The target is a bacterial thioesterase.

Target sequence: MPRLRSDAPSCFLLSLSVRDYELDRFGVVNNAVYQNYLEHTRHAFLESRGVSLTDLHEQGFSPVVSRAEIEYRAPLKSGDAFDVTLTVEALTRIRFVFFQEIIRDVDRQIVTRARITGTVIDALGKPKLPEVFDQLRNSTLLSETS

Starting binder: GASPEQLAAYRDAVRRRLAELGRADIRVRSVYVRDGYVYVELLERKGDPNAPFTNPFKEMVPVAEMDRLAQ

Computed backbone of the complex, before any changes:
């Protein structure tokens, strides 16, 4: 879904560029690499909101993706710069949905759209959201006053 | 583009917001405007208080919303 509405909420993003080893034999970014861009951005987002992935791991929690819906709309090529955007919504008490887009910088075309559903698994293998995730539901860094 | 005064007001608004959130571990790198959005480049410090501010990320905010924050 395009994020072109003038009243759209703030979003988090990373600005990245293609590295040559990410290209396939046809000179475009391999499809699997797009998931790496998306994941890296989700990790950076969580860290920026005070959700330490290292601390979660030490406490026996494992964030997991249960569903990834990815639409590949146009290719990225050598030297392309792009933004990976992210917004998040609570889907249930134990599941988050991340909405992410990859926007090629030269023409601002959305080249990828993604809907990523995730949860956290505790040390016993049961779904459980640590309390630190409450911060994600009730705040954005710049667009809301607490 | 935005005027230098407007960009300075945006940077100041972001700094105030970060202070309200207790995020001394995040510094504003730059602010620019493109296609109706304000892009705020931020640098995060991870680890001890002496670690450098080297982990970049951005927030994209509609101009109307950032104008309200800067009031």
């Amino acid at each position: 879904m395009p994020r072109l509405r003038s009243d759209a909420p703030s979003c988090f993003l990373l600005s990245l560029s293609v590295r040559d080893y990410e290209l396939d034999r046809f000179g475009v970014v391999n499809n699997a690499v797009y998931q790496n861009y998306l994941e890296h951005t989700r990790h950076a987002f969580l860290e920026s909101r005070g959700v330490s992935l290292t601390d979660l791991h030490e406490q026996g929690f494992s964030p997991v993706v249960s569903r990834a819906e990815i639409e590949y709309r146009a290719p990225l090529k050598s030297g392309d710069a792009f933004d990976v955007t992210l917004t998040v919504e609570a889907l249930t008490r134990i599941r988050f949905v991340f909405f992410q887009e990859i926007i090629r910088d030269v023409d601002r075309q959305i080249v990828t759209r993604a809907r990523i559903t995730g949860t956290v698994i505790d040390a016993l293998g049961k779904p459980k959201l640590p309390e630190v995730f409450d911060q994600l539901r009730n705040s954005t860094l710049l667009s809301e006053t607490s | 583009g935005a005027s230098p005064e407007q960009l300075a007001a945006y940077r100041d608004a972001v700094r105030r917001r970060l202070a309200e959130l207790g995020r001394a571990d995040i510094r504003v790198r730059s602010v620019y405007v493109r296609d109706g959005y304000v892009y705020v480049e931020l640098l995060e410090r991870k680890g001890d208080p002496n670690a450098p501010f080297t982990n970049p990320f951005k927030e994209m905010v509609p101009v109307a919303e950032m104008d309200r924050l800067a009031q």

All structures and binding outcomes here are computed rather than measured, and may be mistaken.

## Mutant 1

Is N55R a gain or a loss for binding, compared with the starting binder?

Result: Seemingly neither, by prediction, so the starting design remains the current lead. Binder N55, in strand 3, has no lasting target contact. Arginine reaches target E47, but binder K46 stops packing there, so the effects may cancel.

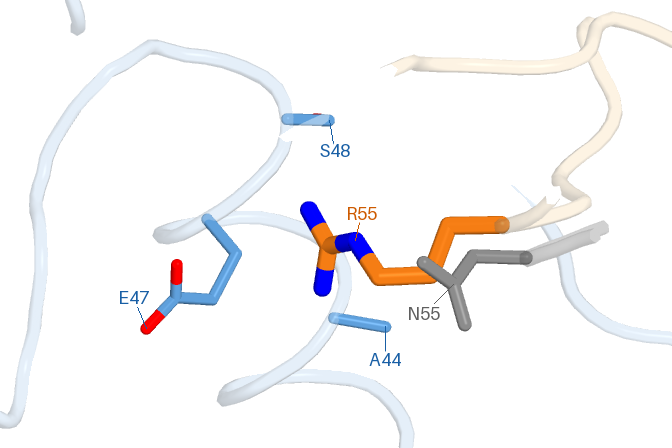
N55R near target E47 and S48, with the old side chain gray, the new one orange and target residues blue. Only one of the repeated predictions is pictured each time, with dashes for its possible hydrogen bonds; a bond that most other predictions lack is treated as absent in the text.

## Mutant 2

What binding outcome is expected for R17K/D35I/E59R?

Result: Likely greatly impaired. No reliable bound arrangement emerges. In the current lead, helix 1's R17 hydrogen-bonds to the target's L141 backbone, loop residue D35 grazes target R108, and strand 3's E59 forms a salt bridge with target R49. Reversing that last charge could cause repulsion, though no change is isolated.

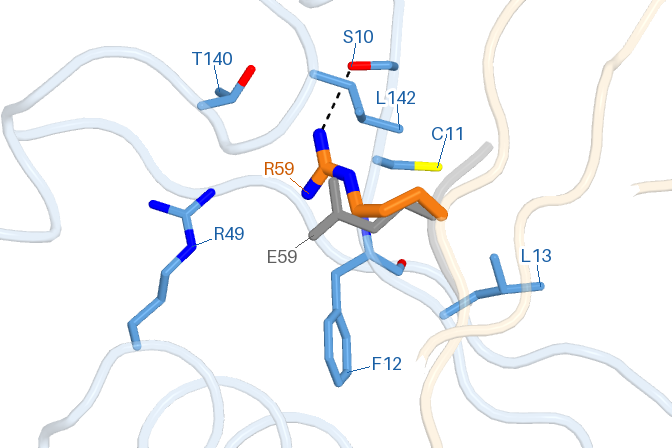
E59R with target F12, R49 and T140.

## Mutant 3

How does V14Y/F57L/E59W affect the bound state?

Result: It is predicted to be strongly destabilised. Binder Y14, in helix 1, keeps valine's contact with target L142. In strand 3, L57 loses target F12 and L141, while W59 trades the salt bridge to target R49 for broader packing. Binder R17 and R23 also lose hydrogen bonds. The added bulk apparently cannot offset these losses.

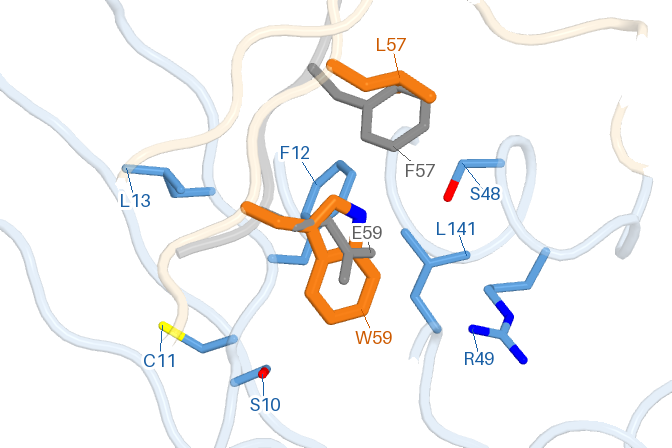
E59W and F57L with target F12, R49 and L141.

## Mutant 4

Is binding worse or better with R17E/L18M/K58V?

Result: Much worse, as modelled, with no dependable placement on the target. In the current lead, binder R17 and its neighbour L18 lie by target L141, while strand 3's K58 pairs backbones with target L13 and hydrogen-bonds to S15. Valine has no polar side chain to offer, but the cause is unresolved.

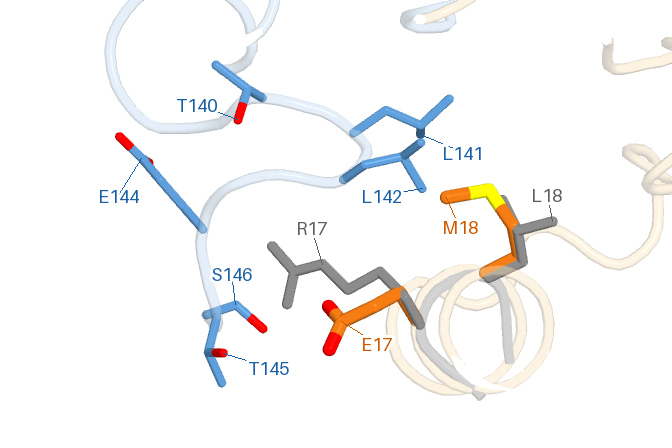
R17E and L18M, laid onto the earlier design's pose, near target L141, L142 and T145.

## Mutant 5

Would you call F57L alone a gain or a loss?

Result: A predicted loss. The binder's phenylalanine lies against target F12, S48 and L141, whereas leucine reaches only S48. The aromatic ring probably fills a hydrophobic space that leucine cannot span, and a new hydrogen bond from binder E65 to target S143 does not compensate.

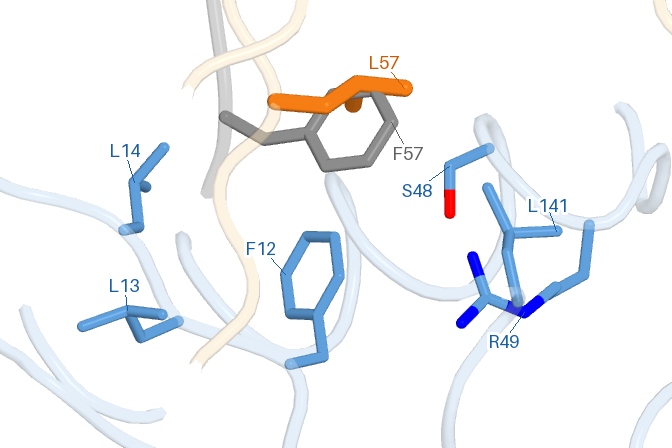
F57L with target F12, S48 and L141.

## Mutant 6

What should we expect of R11H/R34Q/M60R relative to the current lead?

Result: Binding is predicted to be severely impaired. The binder docks differently, bringing helix 1's previously unengaged position 11 to target L13 and D83. Strand 1's position 34 loses its salt bridge with target D105, and strand 3's position 60 its backbone pairing with target C11. Any of the changes could be responsible.

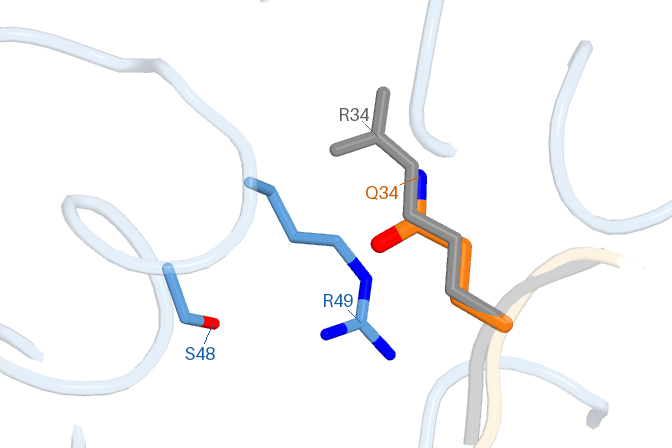
R34Q near target S48 and R49, with the old binder laid onto the new pose.

## Mutant 7

What is the impact of R17K/R23L/M60Q on the complex?

Result: It is computed to be less stable. The binder shifts, and none of the new residues holds a target contact. Gone are the bonds from binder R17, loop residue R23 and M60 to the backbones of target L141, S48 and C11, respectively. Their separate contributions are unknown.

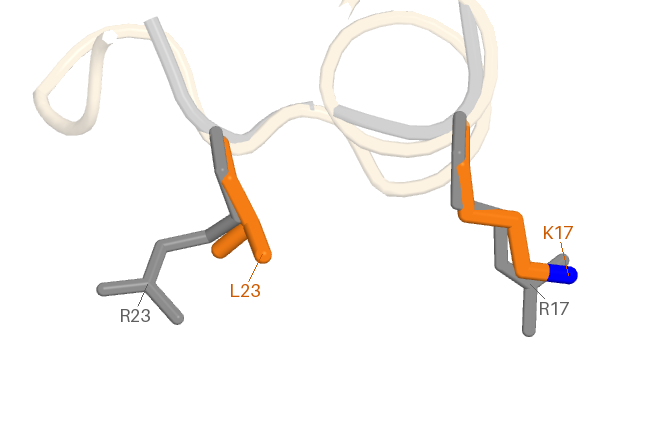
R17K and R23L, with the old binder laid onto the new pose and no target residue close enough to draw.

## Mutant 8

Is binding to the target worse or better with R17Y/E20S/L42K?

Result: Worse, by prediction. Binder Y17 rests against target L141 without arginine's hydrogen bond, and position 20, also in helix 1, stays unengaged. Strand 2's L42 grazes target L141, but lysine makes no lasting contact. Binder V14, L21 and V40 all leave target L141 or L142, suggesting a disturbed hydrophobic cluster.

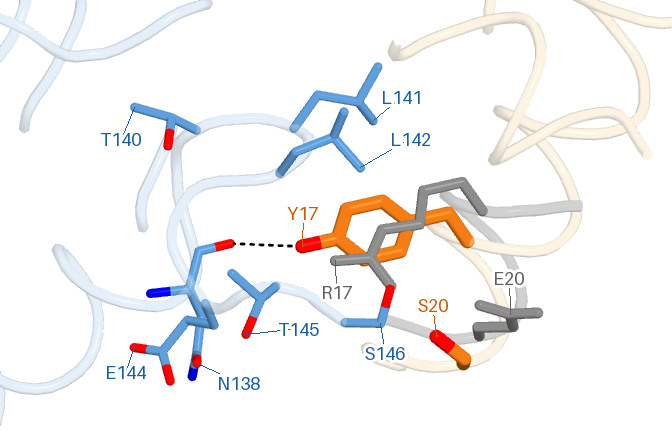
R17Y and E20S near target L141, L142 and T145.

## Mutant 9

Does K58R come out as a gain or a loss?

Result: A predicted wash, so it is not kept. Arginine preserves the binder's contacts with target L13 and S15 and adds a salt bridge to D83. Meanwhile, binder R34 loses its bonds to target D105 and binder Y39 its bond to target R108, perhaps offsetting the addition.

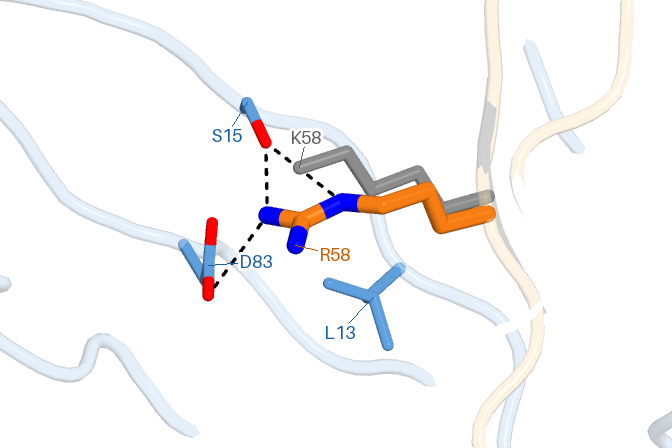
K58R with target L13, S15 and D83.

## Mutant 10

What is the expected outcome of R17S?

Result: Binding is likely comparable, and the current lead stands. Serine still touches target L142 but gives up the hydrogen bond to L141 and the contact with T145. Binder R17 therefore seems dispensable, so its loss alone may not explain the earlier combinations that replaced it.

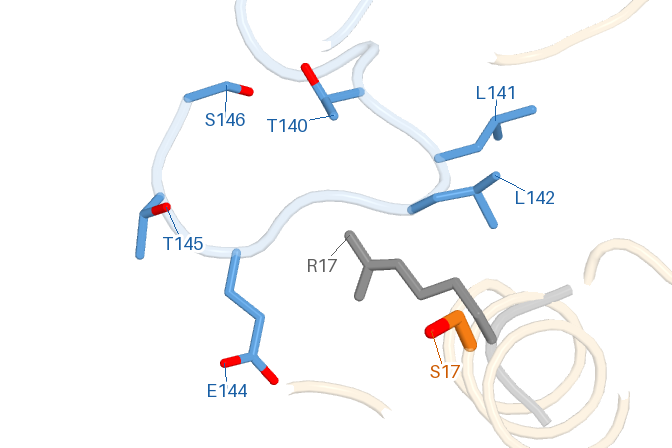
R17S with target L141, L142 and T145.

## Mutant 11

How would you characterise the effect of K46L on the bound state?

Result: It is predicted to be stabilised, and this mutant becomes the current lead. Binder K46, in a loop, forms a salt bridge with target E47, while leucine has no persistent target contact. The contacts do not explain the gain, though exposed salt bridges often contribute little because water competes for both charges.

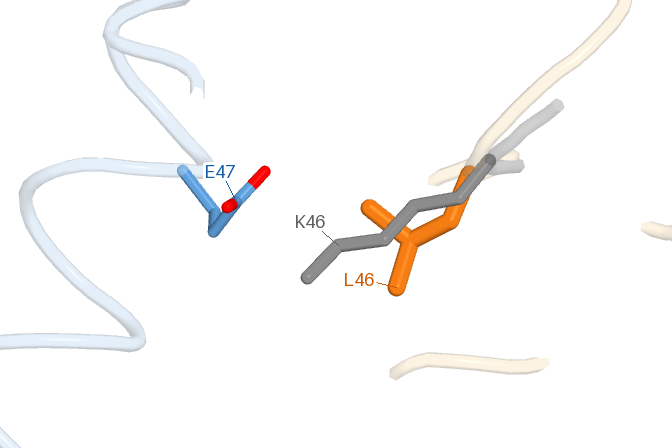
K46L beside target E47.

## Mutant 12

Is binding worse or better with L42F?

Result: Better, as modelled, and the change is carried forward. Binder L42, in strand 2, has no stable target contact in the current lead. The larger ring reaches target L142, plausibly filling out the hydrophobic cluster. Binder E59, M60 and V61 also gain packing on target F12, L13 and S10, respectively.

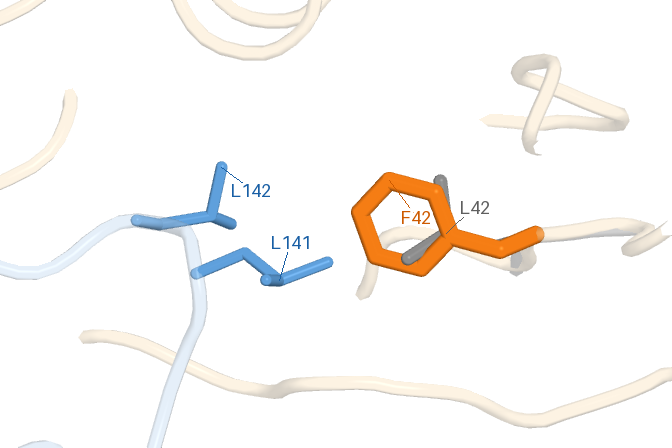
L42F with target L141 and L142.

## Mutant 13

Is D12E/E44L/T54D a gain or a loss, in your view?

Result: A predicted gain, and all three changes join the current lead. Binder positions 12 (helix 1) and 54 (strand 3) have no sustained target contact before or after. In strand 2, E44 touches target S48, whereas L44 lies against target E47, as binder L46 now does. Removing a negative charge near that glutamate may help, but no change is tested alone.

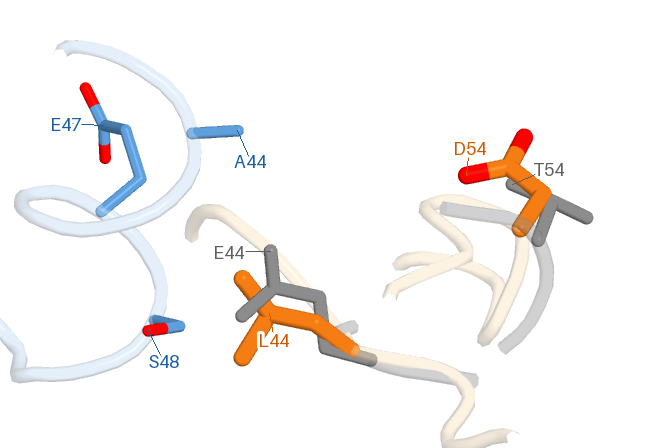
E44L and T54D near target A44, E47 and S48.

## Mutant 14

How is V14I expected to compare with the current lead?

Result: Binding is likely similar, so valine stays. Both branched side chains pack from the binder's helix 1 against target L142, and the extra carbon finds no new partner.

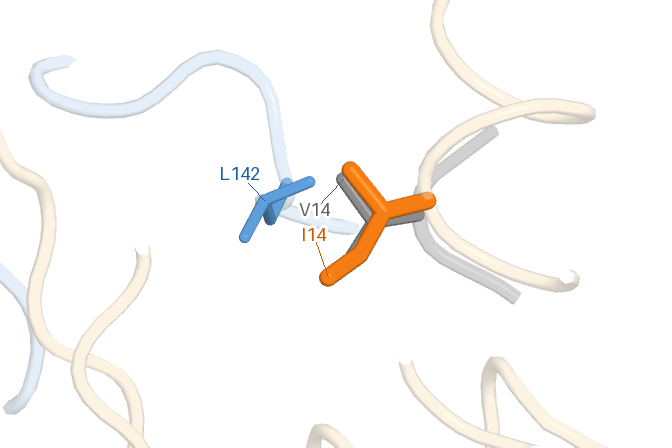
V14I beside target L142.

## Mutant 15

What does V61T do to the bound state?

Result: Its computed stability is essentially unaltered, and the change is not adopted. Binder V61, in strand 3, packs against target S10 and L142, which the more polar threonine only brushes. Binder F42 gains contact with target L141, possibly compensating.

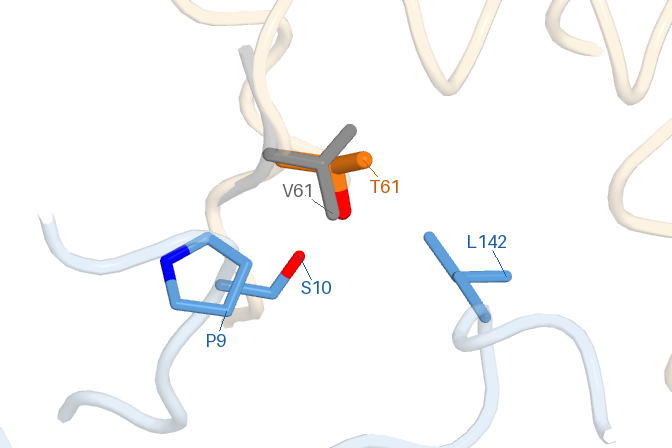
V61T with target P9, S10 and L142.

## Mutant 16

Is binding worse or better with M60Y?

Result: Far worse, by prediction. Tyrosine keeps methionine's backbone pairing with target C11 and packing on C11 and L13, and adds a hydrogen bond to the S10 backbone. Elsewhere, binder R17 and R34 lose bonds to target L141 and D105. The ring may nudge the binder out of place, but similar losses are tolerated in earlier mutants, so the contacts leave the size of the drop unexplained.

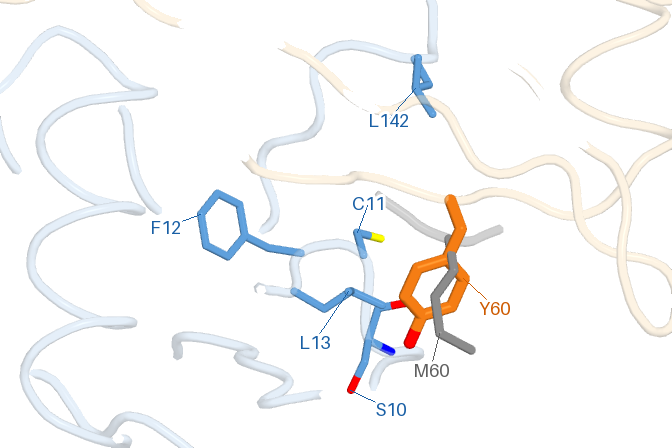
M60Y with target S10, C11 and L13.

## Mutant 17

Would E59D be a gain or a loss?

Result: Seemingly neither in the prediction, so glutamate stays. The shorter aspartate loses packing on target F12 and L141 but retains the salt bridge to R49 and a hydrogen bond to the L141 backbone. Charge may matter more than length at this binder position.

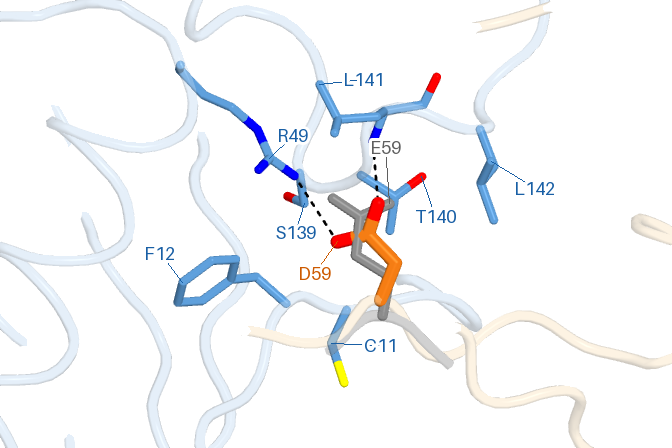
E59D with target F12, R49, T140 and L141.

## What the predictions favor

The best design is mutant 13, which carries D12E/L42F/E44L/K46L/T54D and is predicted to bind far better than the starting binder.

Final binder: GASPEQLAAYREAVRRRLAELGRADIRVRSVYVRDGYVYVEFLLRLGDPNAPFDNPFKEMVPVAEMDRLAQ

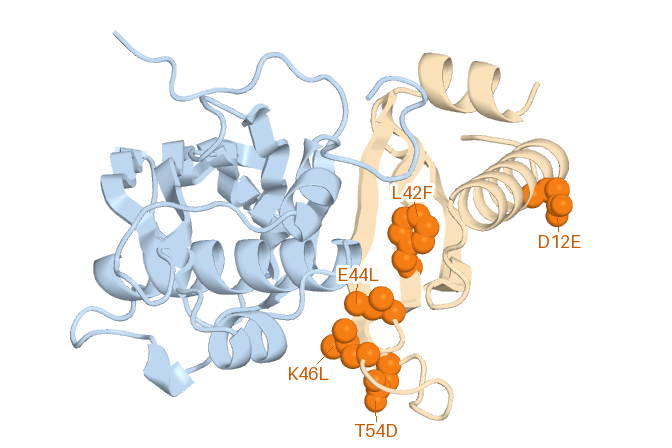
The final complex, with the target pale blue, the binder pale orange and side chains that differ from the start as orange spheres.

The predictions favor a binder whose strand 3 pairs, through the backbones of K58 and M60, with target L13 and C11. Along that strand they favor phenylalanine at 57, lysine or arginine at 58, an acid at 59 facing target R49, and methionine at 60.

Target L141 and L142 suit a hydrophobic cover from binder V14, L21, V40, F42 and V61, with phenylalanine preferred to leucine at 42. Beside target E47, leucine is favored over lysine at binder position 46, and possibly over glutamate at 44. Binder positions 14, 17 and 61 tolerate isoleucine, serine and threonine, respectively.

The clearest changes to avoid are F57L and M60Y. Removing the acid at 59 or putting lysine at 42 is also suspect, although both appear only in combinations.